The starting design is a nanobody that sits against a helix and a strand of its target, a thioesterase domain-containing protein from Sordariomyceta. The structures and binding effects described here are all computed estimates, and experiments would be needed to confirm them.

Target sequence: MYQHLNNSIYNFLYDSVVNTYLIEHCSLSPAGSEQHGVVVHSHSDYFASISFPAVAELALRVNKLGKSSVTYEIALFEKGVDQVRAVAEFVHVFVERSTGRPTASGMTDEMRRGLEQIQVVKARENKL

Starting nanobody: EVQLVESGGGLVQAGGSLRLSCVASGISYSLDAAAWYRQPPGNERDWVATIVENILVYADSVKGRFTVSRDNAKNTLYLQMNSLEPEDTATYYCWDMKRRIWGQGTLVTVSS

Predicted starting complex, target first:
């Protein structure tokens, strides 16, 4: 029984990948950026056991991009296996470090541009 | 008091290998959720790998070259680094994700 792998501990895997994306593609400085993401919602669905020790591969996309919020979807795969093992949904709200609150202008342009690069396109219409 | 102490760093030629250790001391506990980070000279810390219980995730830059393992009896996290490249030069840190504690770091220098 893999009940030892509870929902909250998987959040550490997802946090690693999301924060790395923000640093590499959204110009987040972990110590210096005025805005940072606060997790306000998370949910995970588990579809199959994970053998161990296992190397996981995580696929990250953005399902919804609001003014100050982003909804991520993270799919967890075991390396070499096509079947998804888990899918997580995270919601970040970007807040000012100095106030703890979102600004009226929302997330920075750099943040938005980086997140848009992995945003799900409605009805995959690029087959033309 | 819980401390993380990294060791095993040093000077190595490109293509070489090193194994780093991170020993947790101060209490008997498992490093159930831990990560390796590295800080290249003059840069911010970059994520290298995370281990949660028996599941590992690697940064793209190190996949296939680095392997994380854990010895719970010794409260020790390992990073086996193979096929080292000059861009792997950094101070390497372990990170206890549950307790939010960093180690002091161990320097790895990869010469060409």
């Amino acid at each position: 029984m893999y009940q030892h792998l509870n929902n909250s501990i998987y959040n550490f895997l997802y946090d690693s990948v999301v924060n790395t994306y923000l640093i590499e593609h959204c110009s987040l400085s972990p110590a210096g950026s005025e805005q940072h993401g606060v997790v306000v919602h998370s949910h995970s669905d588990y579809f199959a056991s994970i053998s161990f020790p296992a190397v996981a591969e995580l696929a990250l996309r953005v399902n919804k991009l609001g003014k100050s919020s982003v909804t991520y979807e993270i799919a967890l795969f075991e390396k070499g296996v096509d079947q998804v093992r888990a899918v997580a949904e995270f919601v970040h709200v970007f807040v000012e470090r100095s106030t703890g609150r979102p600004t009226a202008s929302g997330m920075t342009d750099e943040m938005r541009r980086g997140l848009e690069q992995i945003q799900v396109v409605k009805a995959r219409e690029n087959k033309l | 008091e819980v401390q993380l102490v990294e060791s095993g760093g040093g000077l190595v030629q490109a293509g070489g290998s090193l194994r780093l250790s991170c020993v947790a001391s101060g209490i008997s506990y498992s490093l159930d959720a831990a990560a390796w980070y590295r800080q290249p000279p003059g840069n911010e810390r970059d994520w290298v790998a995370t281990i949660v219980e028996n599941i590992l995730v690697y940064a793209d830059s190190v996949k296939g070259r680095f392997t994380v393992s854990r010895d719970n009896a010794k409260n020790t996290l390992y990073l086996q680094m193979n096929s080292l490249e000059p861009e792997d030069t950094a101070t390497y840190y372990c990170w206890d994700m549950k307790r939010r504690i960093w180690g002091q770091g161990t320097l790895v220098t990869v010469s060409s």

Residues are numbered sequentially along each chain, without an antibody numbering scheme. In the binder's CDR2, N54 and L56 form backbone hydrogen bonds with the target strand at A54 and A56, while V52, E53 and I55 reach the target helix around I9, Y10 and L13. Binder T50 hydrogen bonds to S16 on that helix.

The binder's other loops meet the same helix: D32 of CDR1 touches target I9, while A33 of CDR1 and M97 and K98 of CDR3 gather around target F12. From the framework, W47 rests on target S16 and T20, and E44 hydrogen bonds to target S29. Each round modifies the parent sequence, meaning the best design so far.

## Round 1: K98E

With K98E, the binder is predicted to bind the target more tightly. This CDR3 residue lies against target F12 as either lysine or glutamate, and binder E53 loses its contact with target I9. The charge reversal may suit the local electrostatics, but no new salt bridge appears to explain the gain. K98E joins the parent sequence.

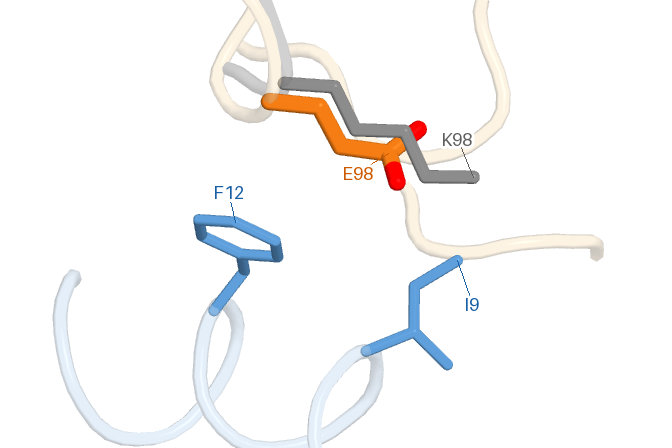
K98E near target I9 and F12, with the old side chain in gray, the new one in orange and target residues in blue. Throughout, dashed lines are the polar contacts of just the one model drawn; a bond that most other predictions lack is treated as absent in the text.

## Round 2: N54F+M97L

The variant N54F+M97L shows a large loss in predicted affinity. In CDR2, F54 keeps the asparagine's contacts with target F52 and P53 and its backbone bond to target A54. In CDR3, L97 still meets target F12 and also reaches S16.

The whole binder shifts, however. Its Y37 and W47 gain hydrogen bonds to target T20 and E24, while the bond from E44 to target S29 and some packing on the helix disappear. Binder D46 also ends up near target E24, where the two negative charges may repel. This round alone cannot divide the loss between the changes.

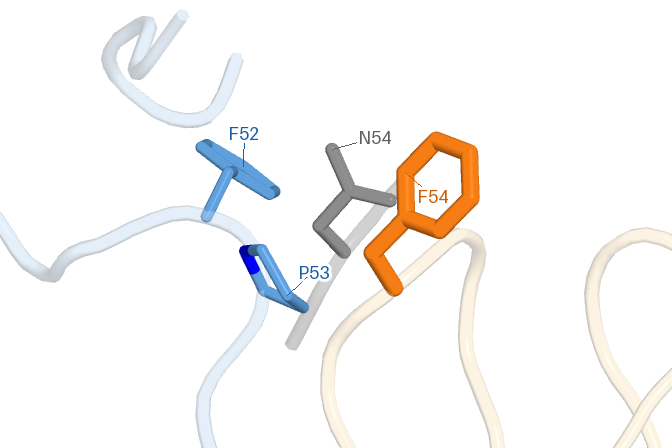
N54F beside target F52 and P53.

## Round 3: A33L+E98D

If A33L+E98D is made, the binder is expected to bind much worse. Both positions touch target F12 in the parent, and A33 also meets I9, but the variant cannot be placed reliably on the target. Leucine may crowd the helix, or the shorter aspartate may fall short of F12. Neither change is isolated here.

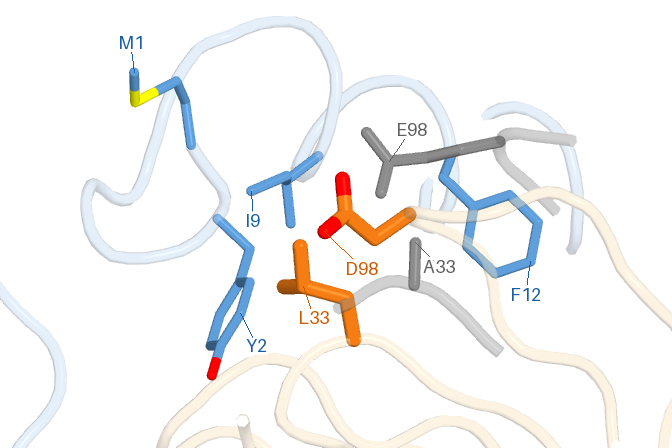
A33L+E98D with target M1, Y2, I9 and F12.

## Round 4: M97L

In terms of predicted binding, M97L alone is a step backward from the parent sequence. Both side chains are hydrophobic and both lie against target F12, so the contacts leave the loss unexplained. Branched leucine may fit the aromatic ring less comfortably than flexible methionine.

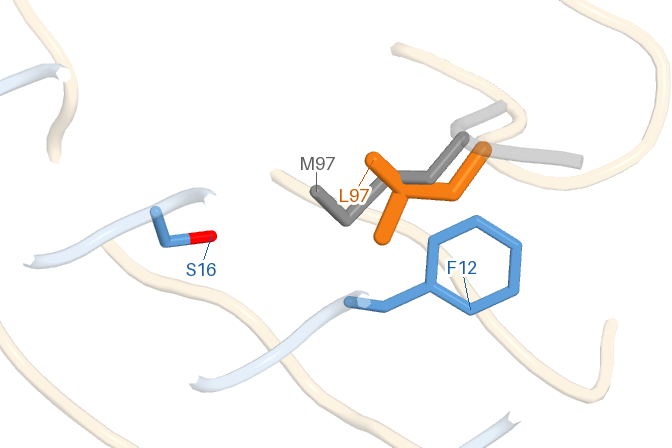
M97L near target F12 and S16.

## Round 5: N54F

For the binder carrying N54F alone, association with the target is predicted to be less favorable. Phenylalanine preserves the backbone bond to target A54 and the contacts with target F52 and P53, but binder T50 loses touch with target L13. An aromatic ring looks like a natural partner for that loop, yet in this parent it brings no new contacts.

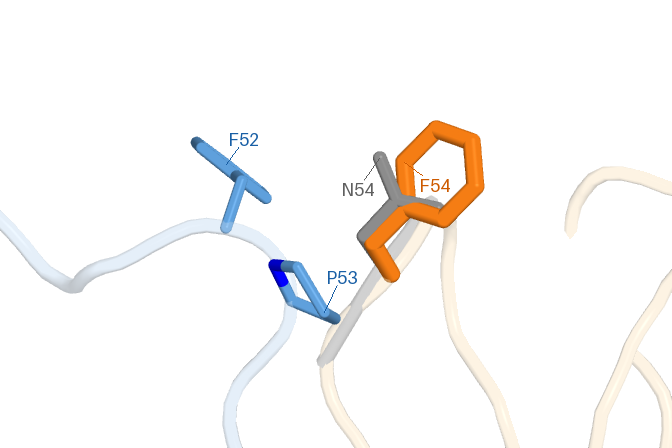
N54F next to target F52 and P53.

## Round 6: L56M

With L56M, the binder is predicted to hold the target about as tightly as before. The backbone bonds to target A54 and A56 persist, the side chain's contact moves from target V55 to A54, and binder E53 regains target I9. Strand pairing uses main-chain atoms, which probably explains the tolerance for this similarly sized residue. The parent keeps L56.

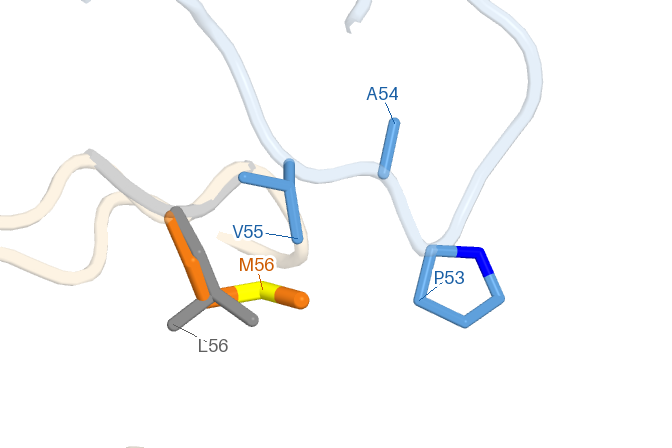
L56M alongside target P53, A54 and V55.

## Round 7: N54P

The variant N54P brings a steep drop in predicted affinity. The parent's asparagine touches target F52 and P53 and bonds to target A54 through its backbone, whereas the proline version yields no trustworthy complex. Proline lacks an amide hydrogen and restricts the backbone, so it may disrupt the geometry needed to pair with the strand.

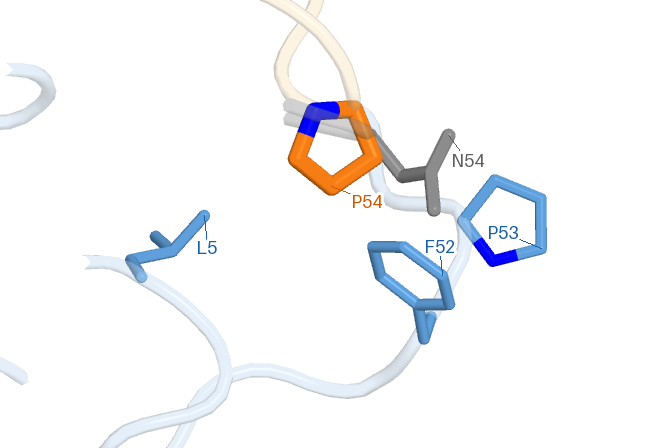
N54P with target L5, F52 and P53.

## Round 8: M97F

If M97F is made, the binder is expected to bind about equally well. Phenylalanine takes over methionine's contact with target F12. Since leucine fares worse here, shape seems to matter in addition to hydrophobicity, with both a flat ring and a flexible chain accommodated. M97 stays.

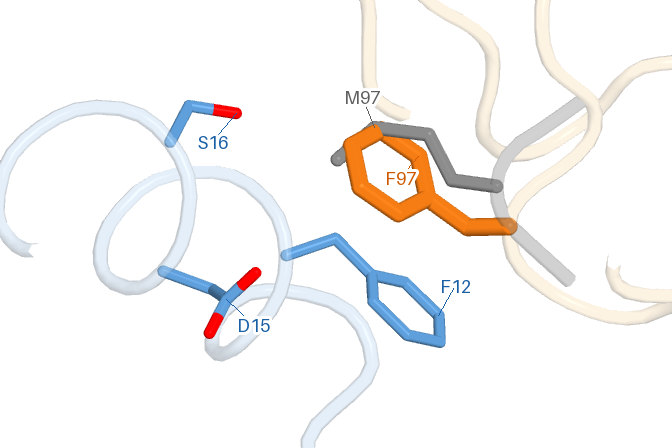
M97F near target F12, D15 and S16.

## Round 9: N54D

For predicted binding, N54D is a setback. Aspartate has nearly the same shape as asparagine and retains the contacts with target F52 and P53, along with the backbone bond to target A54. The contacts offer no explanation, though placing a charge against this nonpolar patch could carry a cost in lost hydration.

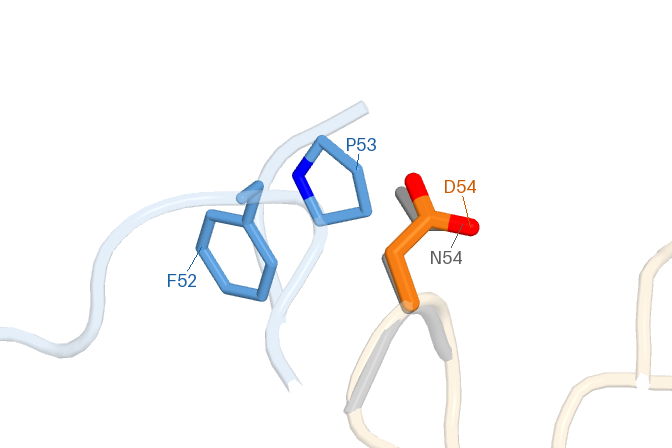
N54D beside target F52 and P53.

## Round 10: I55D

For the binder carrying I55D, predicted association is strongly disfavored. In the parent, this CDR2 isoleucine nestles among target Y10, L13, I50 and F52. With aspartate, no dependable binding arrangement emerges. The likely reason is that a short, charged side chain neither fills this hydrophobic pocket nor tolerates burial in it.

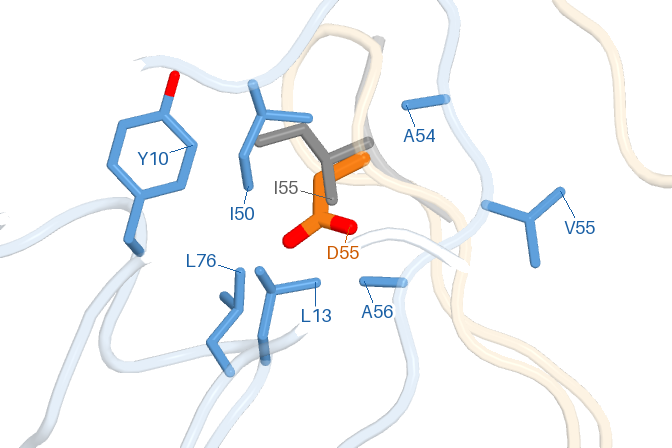
I55D laid onto the earlier design's pose, with target Y10, L13, I50, A54, V55, A56 and L76.

## Round 11: V57G

With V57G, the binder is predicted to bind far less tightly. The CDR2 valine bridges L13 on the target helix and A56 and L58 on the target strand, and without it the binder's placement becomes uncertain. Glycine removes that nonpolar bridge and probably loosens the backbone right beside the strand pairing.

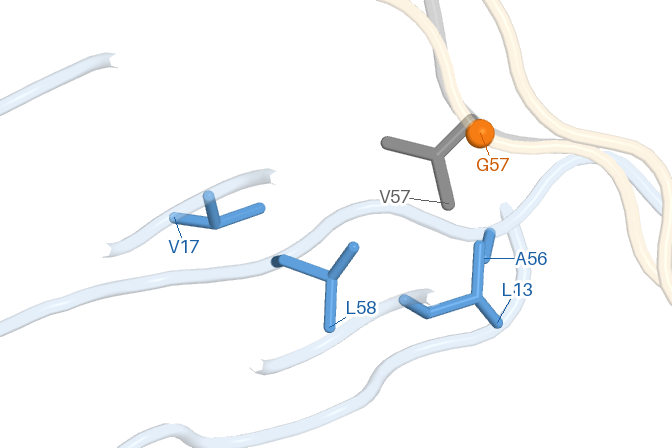
V57G among target L13, V17, A56 and L58.

## Round 12: T50I

The variant T50I suffers a major loss of predicted affinity. Threonine does two jobs at the base of CDR2, touching target L13 and hydrogen bonding to target S16. The isoleucine variant has no convincing docked structure. It lacks the hydroxyl and adds bulk, so either a stranded serine or crowding could be responsible.

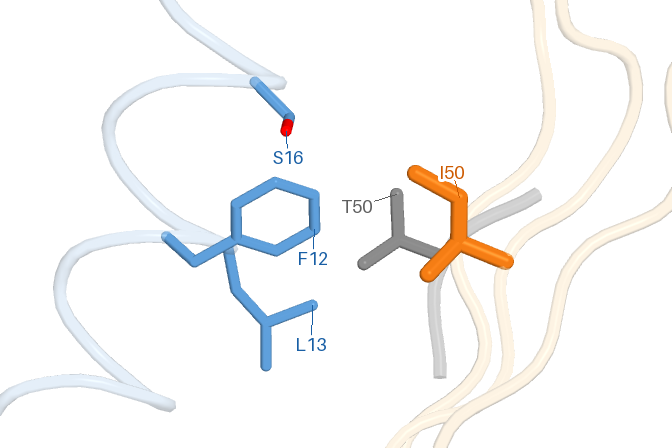
T50I facing target F12, L13 and S16.

## Round 13: L56F

If L56F is made, the binder is expected to bind worse. The backbone bonds to target A54 and A56 survive, as does the contact with target V55. Elsewhere, binder E53 and V52 lose their interactions with target Y10, and T50 loses target L13, while E53 and I55 pick up target I9 and L5, respectively. The bulky ring seems to disturb how the rest of CDR2 meets the helix.

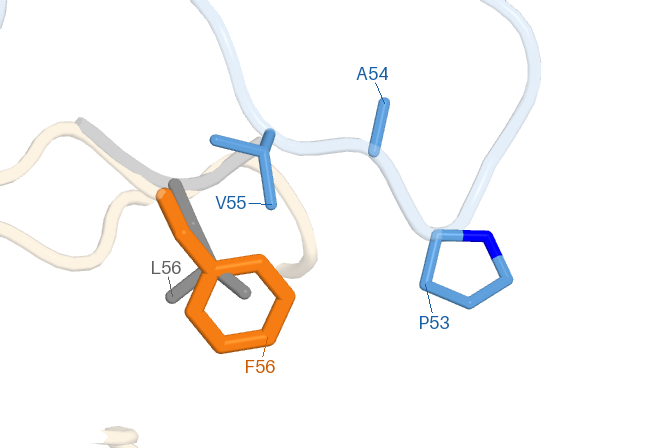
L56F alongside target P53, A54 and V55.

## Round 14: N54D+M97L

In terms of predicted binding, N54D+M97L is a long step backward. D54 retains its contacts with target F52, P53 and A54, and L97 remains against target F12. Each change is unfavorable alone, and their costs appear to accumulate even though the same residues stay in contact.

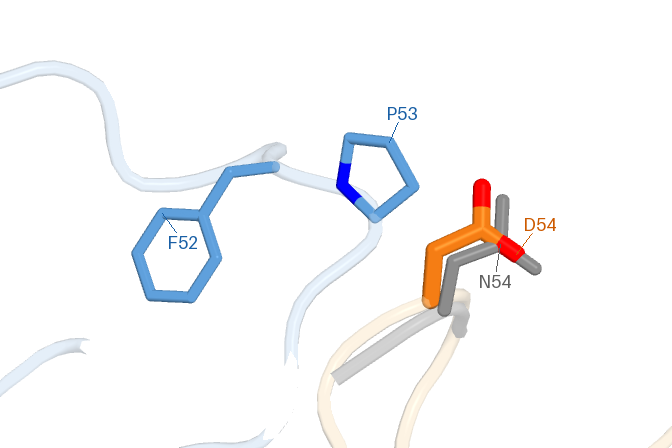
N54D near target F52 and P53.

## Round 15: E53D

For the binder carrying E53D, association is predicted to be weaker than the parent's. Both acids hydrogen bond to target Y10, but with aspartate, binder T50 no longer touches target L13. Maintaining the bond with a shorter side chain may pull CDR2 slightly out of position.

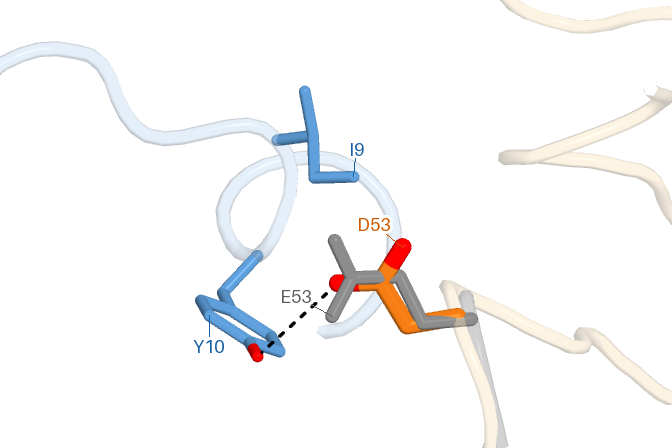
E53D beside target I9 and Y10.

## Round 16: W95I

With W95I, the binder is predicted to bind more tightly. Neither side chain at this position, at the base of CDR3, makes a lasting contact with the target. The effect is presumably indirect, perhaps because a smaller residue lets the neighboring loops settle differently. W95I joins K98E in the parent sequence.

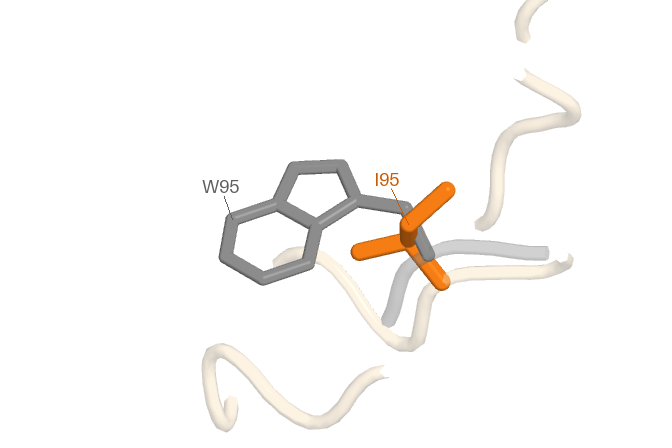
W95I, with no target residue close enough to be drawn.

## Round 17: L56I

The variant L56I leaves predicted affinity about level with the new parent. Isoleucine keeps the backbone bonds to target A54 and A56 but gives up the contact with target V55. That side-chain contact therefore seems dispensable, in keeping with the methionine result. The parent is unchanged.

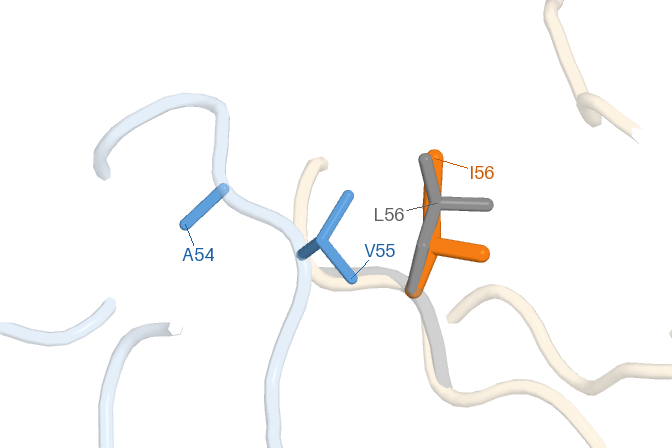
L56I next to target A54 and V55.

## Round 18: N54F+L56M

If N54F+L56M is made, the binder is expected to bind better. Both positions keep their backbone bonds to the target strand, and F54 rests on target F52 and P53, while M56 drops leucine's contact with target V55. Binder E53 gains packing against target Y10, and E98 reaches target I9. Meanwhile, binder E44 releases target S29, and V57 loses target A56.

Individually, N54F was unfavorable and L56M neutral, but both were tested before W95I entered the parent. The gain could come from the two changes cooperating or from the altered background, so neither can take sole credit. Both are carried forward.

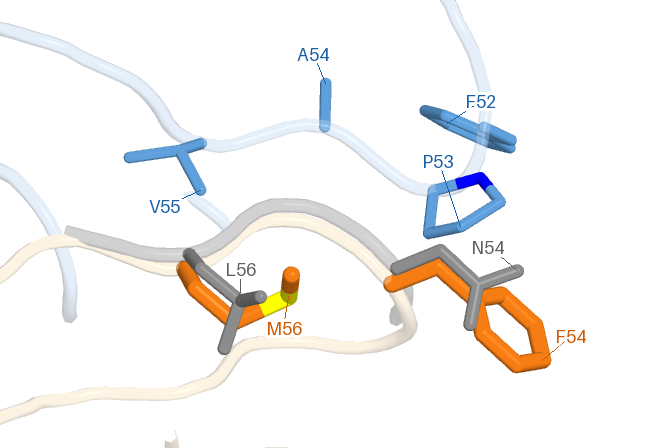
N54F+L56M with target F52, P53, A54 and V55.

## What the predictions favor

The best design overall carries N54F+L56M+W95I+K98E. Its predicted binding is far better than that of the starting nanobody, although the modelled interface is only moderately confident.

Final nanobody: EVQLVESGGGLVQAGGSLRLSCVASGISYSLDAAAWYRQPPGNERDWVATIVEFIMVYADSVKGRFTVSRDNAKNTLYLQMNSLEPEDTATYYCIDMERRIWGQGTLVTVSS

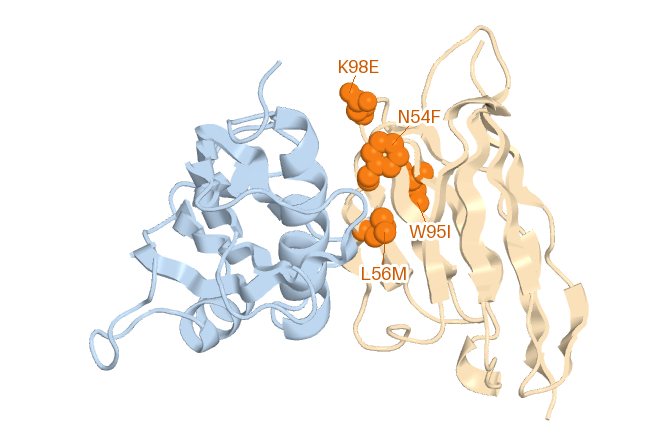
The whole final complex, with the target in pale blue, the binder in pale orange and side chains that differ from the start as orange spheres.

The predictions favor a CDR2 that pairs its backbone with target A54 and A56 while filling the space between strand and helix with nonpolar side chains. Binder I55 does this against target L13, I50 and F52, and binder V57 against target L13 and L58. Around them, the target prefers small, hydroxyl-bearing T50 for its S16 and the longer acid, E53, for its Y10.

Binder position 56 accepts leucine, methionine or isoleucine. Position 54 suits asparagine, with phenylalanine favored only in the company of M56 and I95. Near target F12, the predictions favor methionine or phenylalanine at binder position 97 and glutamate over lysine at 98. Away from direct contact, isoleucine is preferred to tryptophan at 95.

The binder changes to avoid most are aspartate at 55, glycine at 57, isoleucine at 50, proline at 54 and the A33L+E98D pair. Aspartate at 53 or 54, phenylalanine at 56 and leucine at 97 carry smaller predicted costs, which can grow in combination.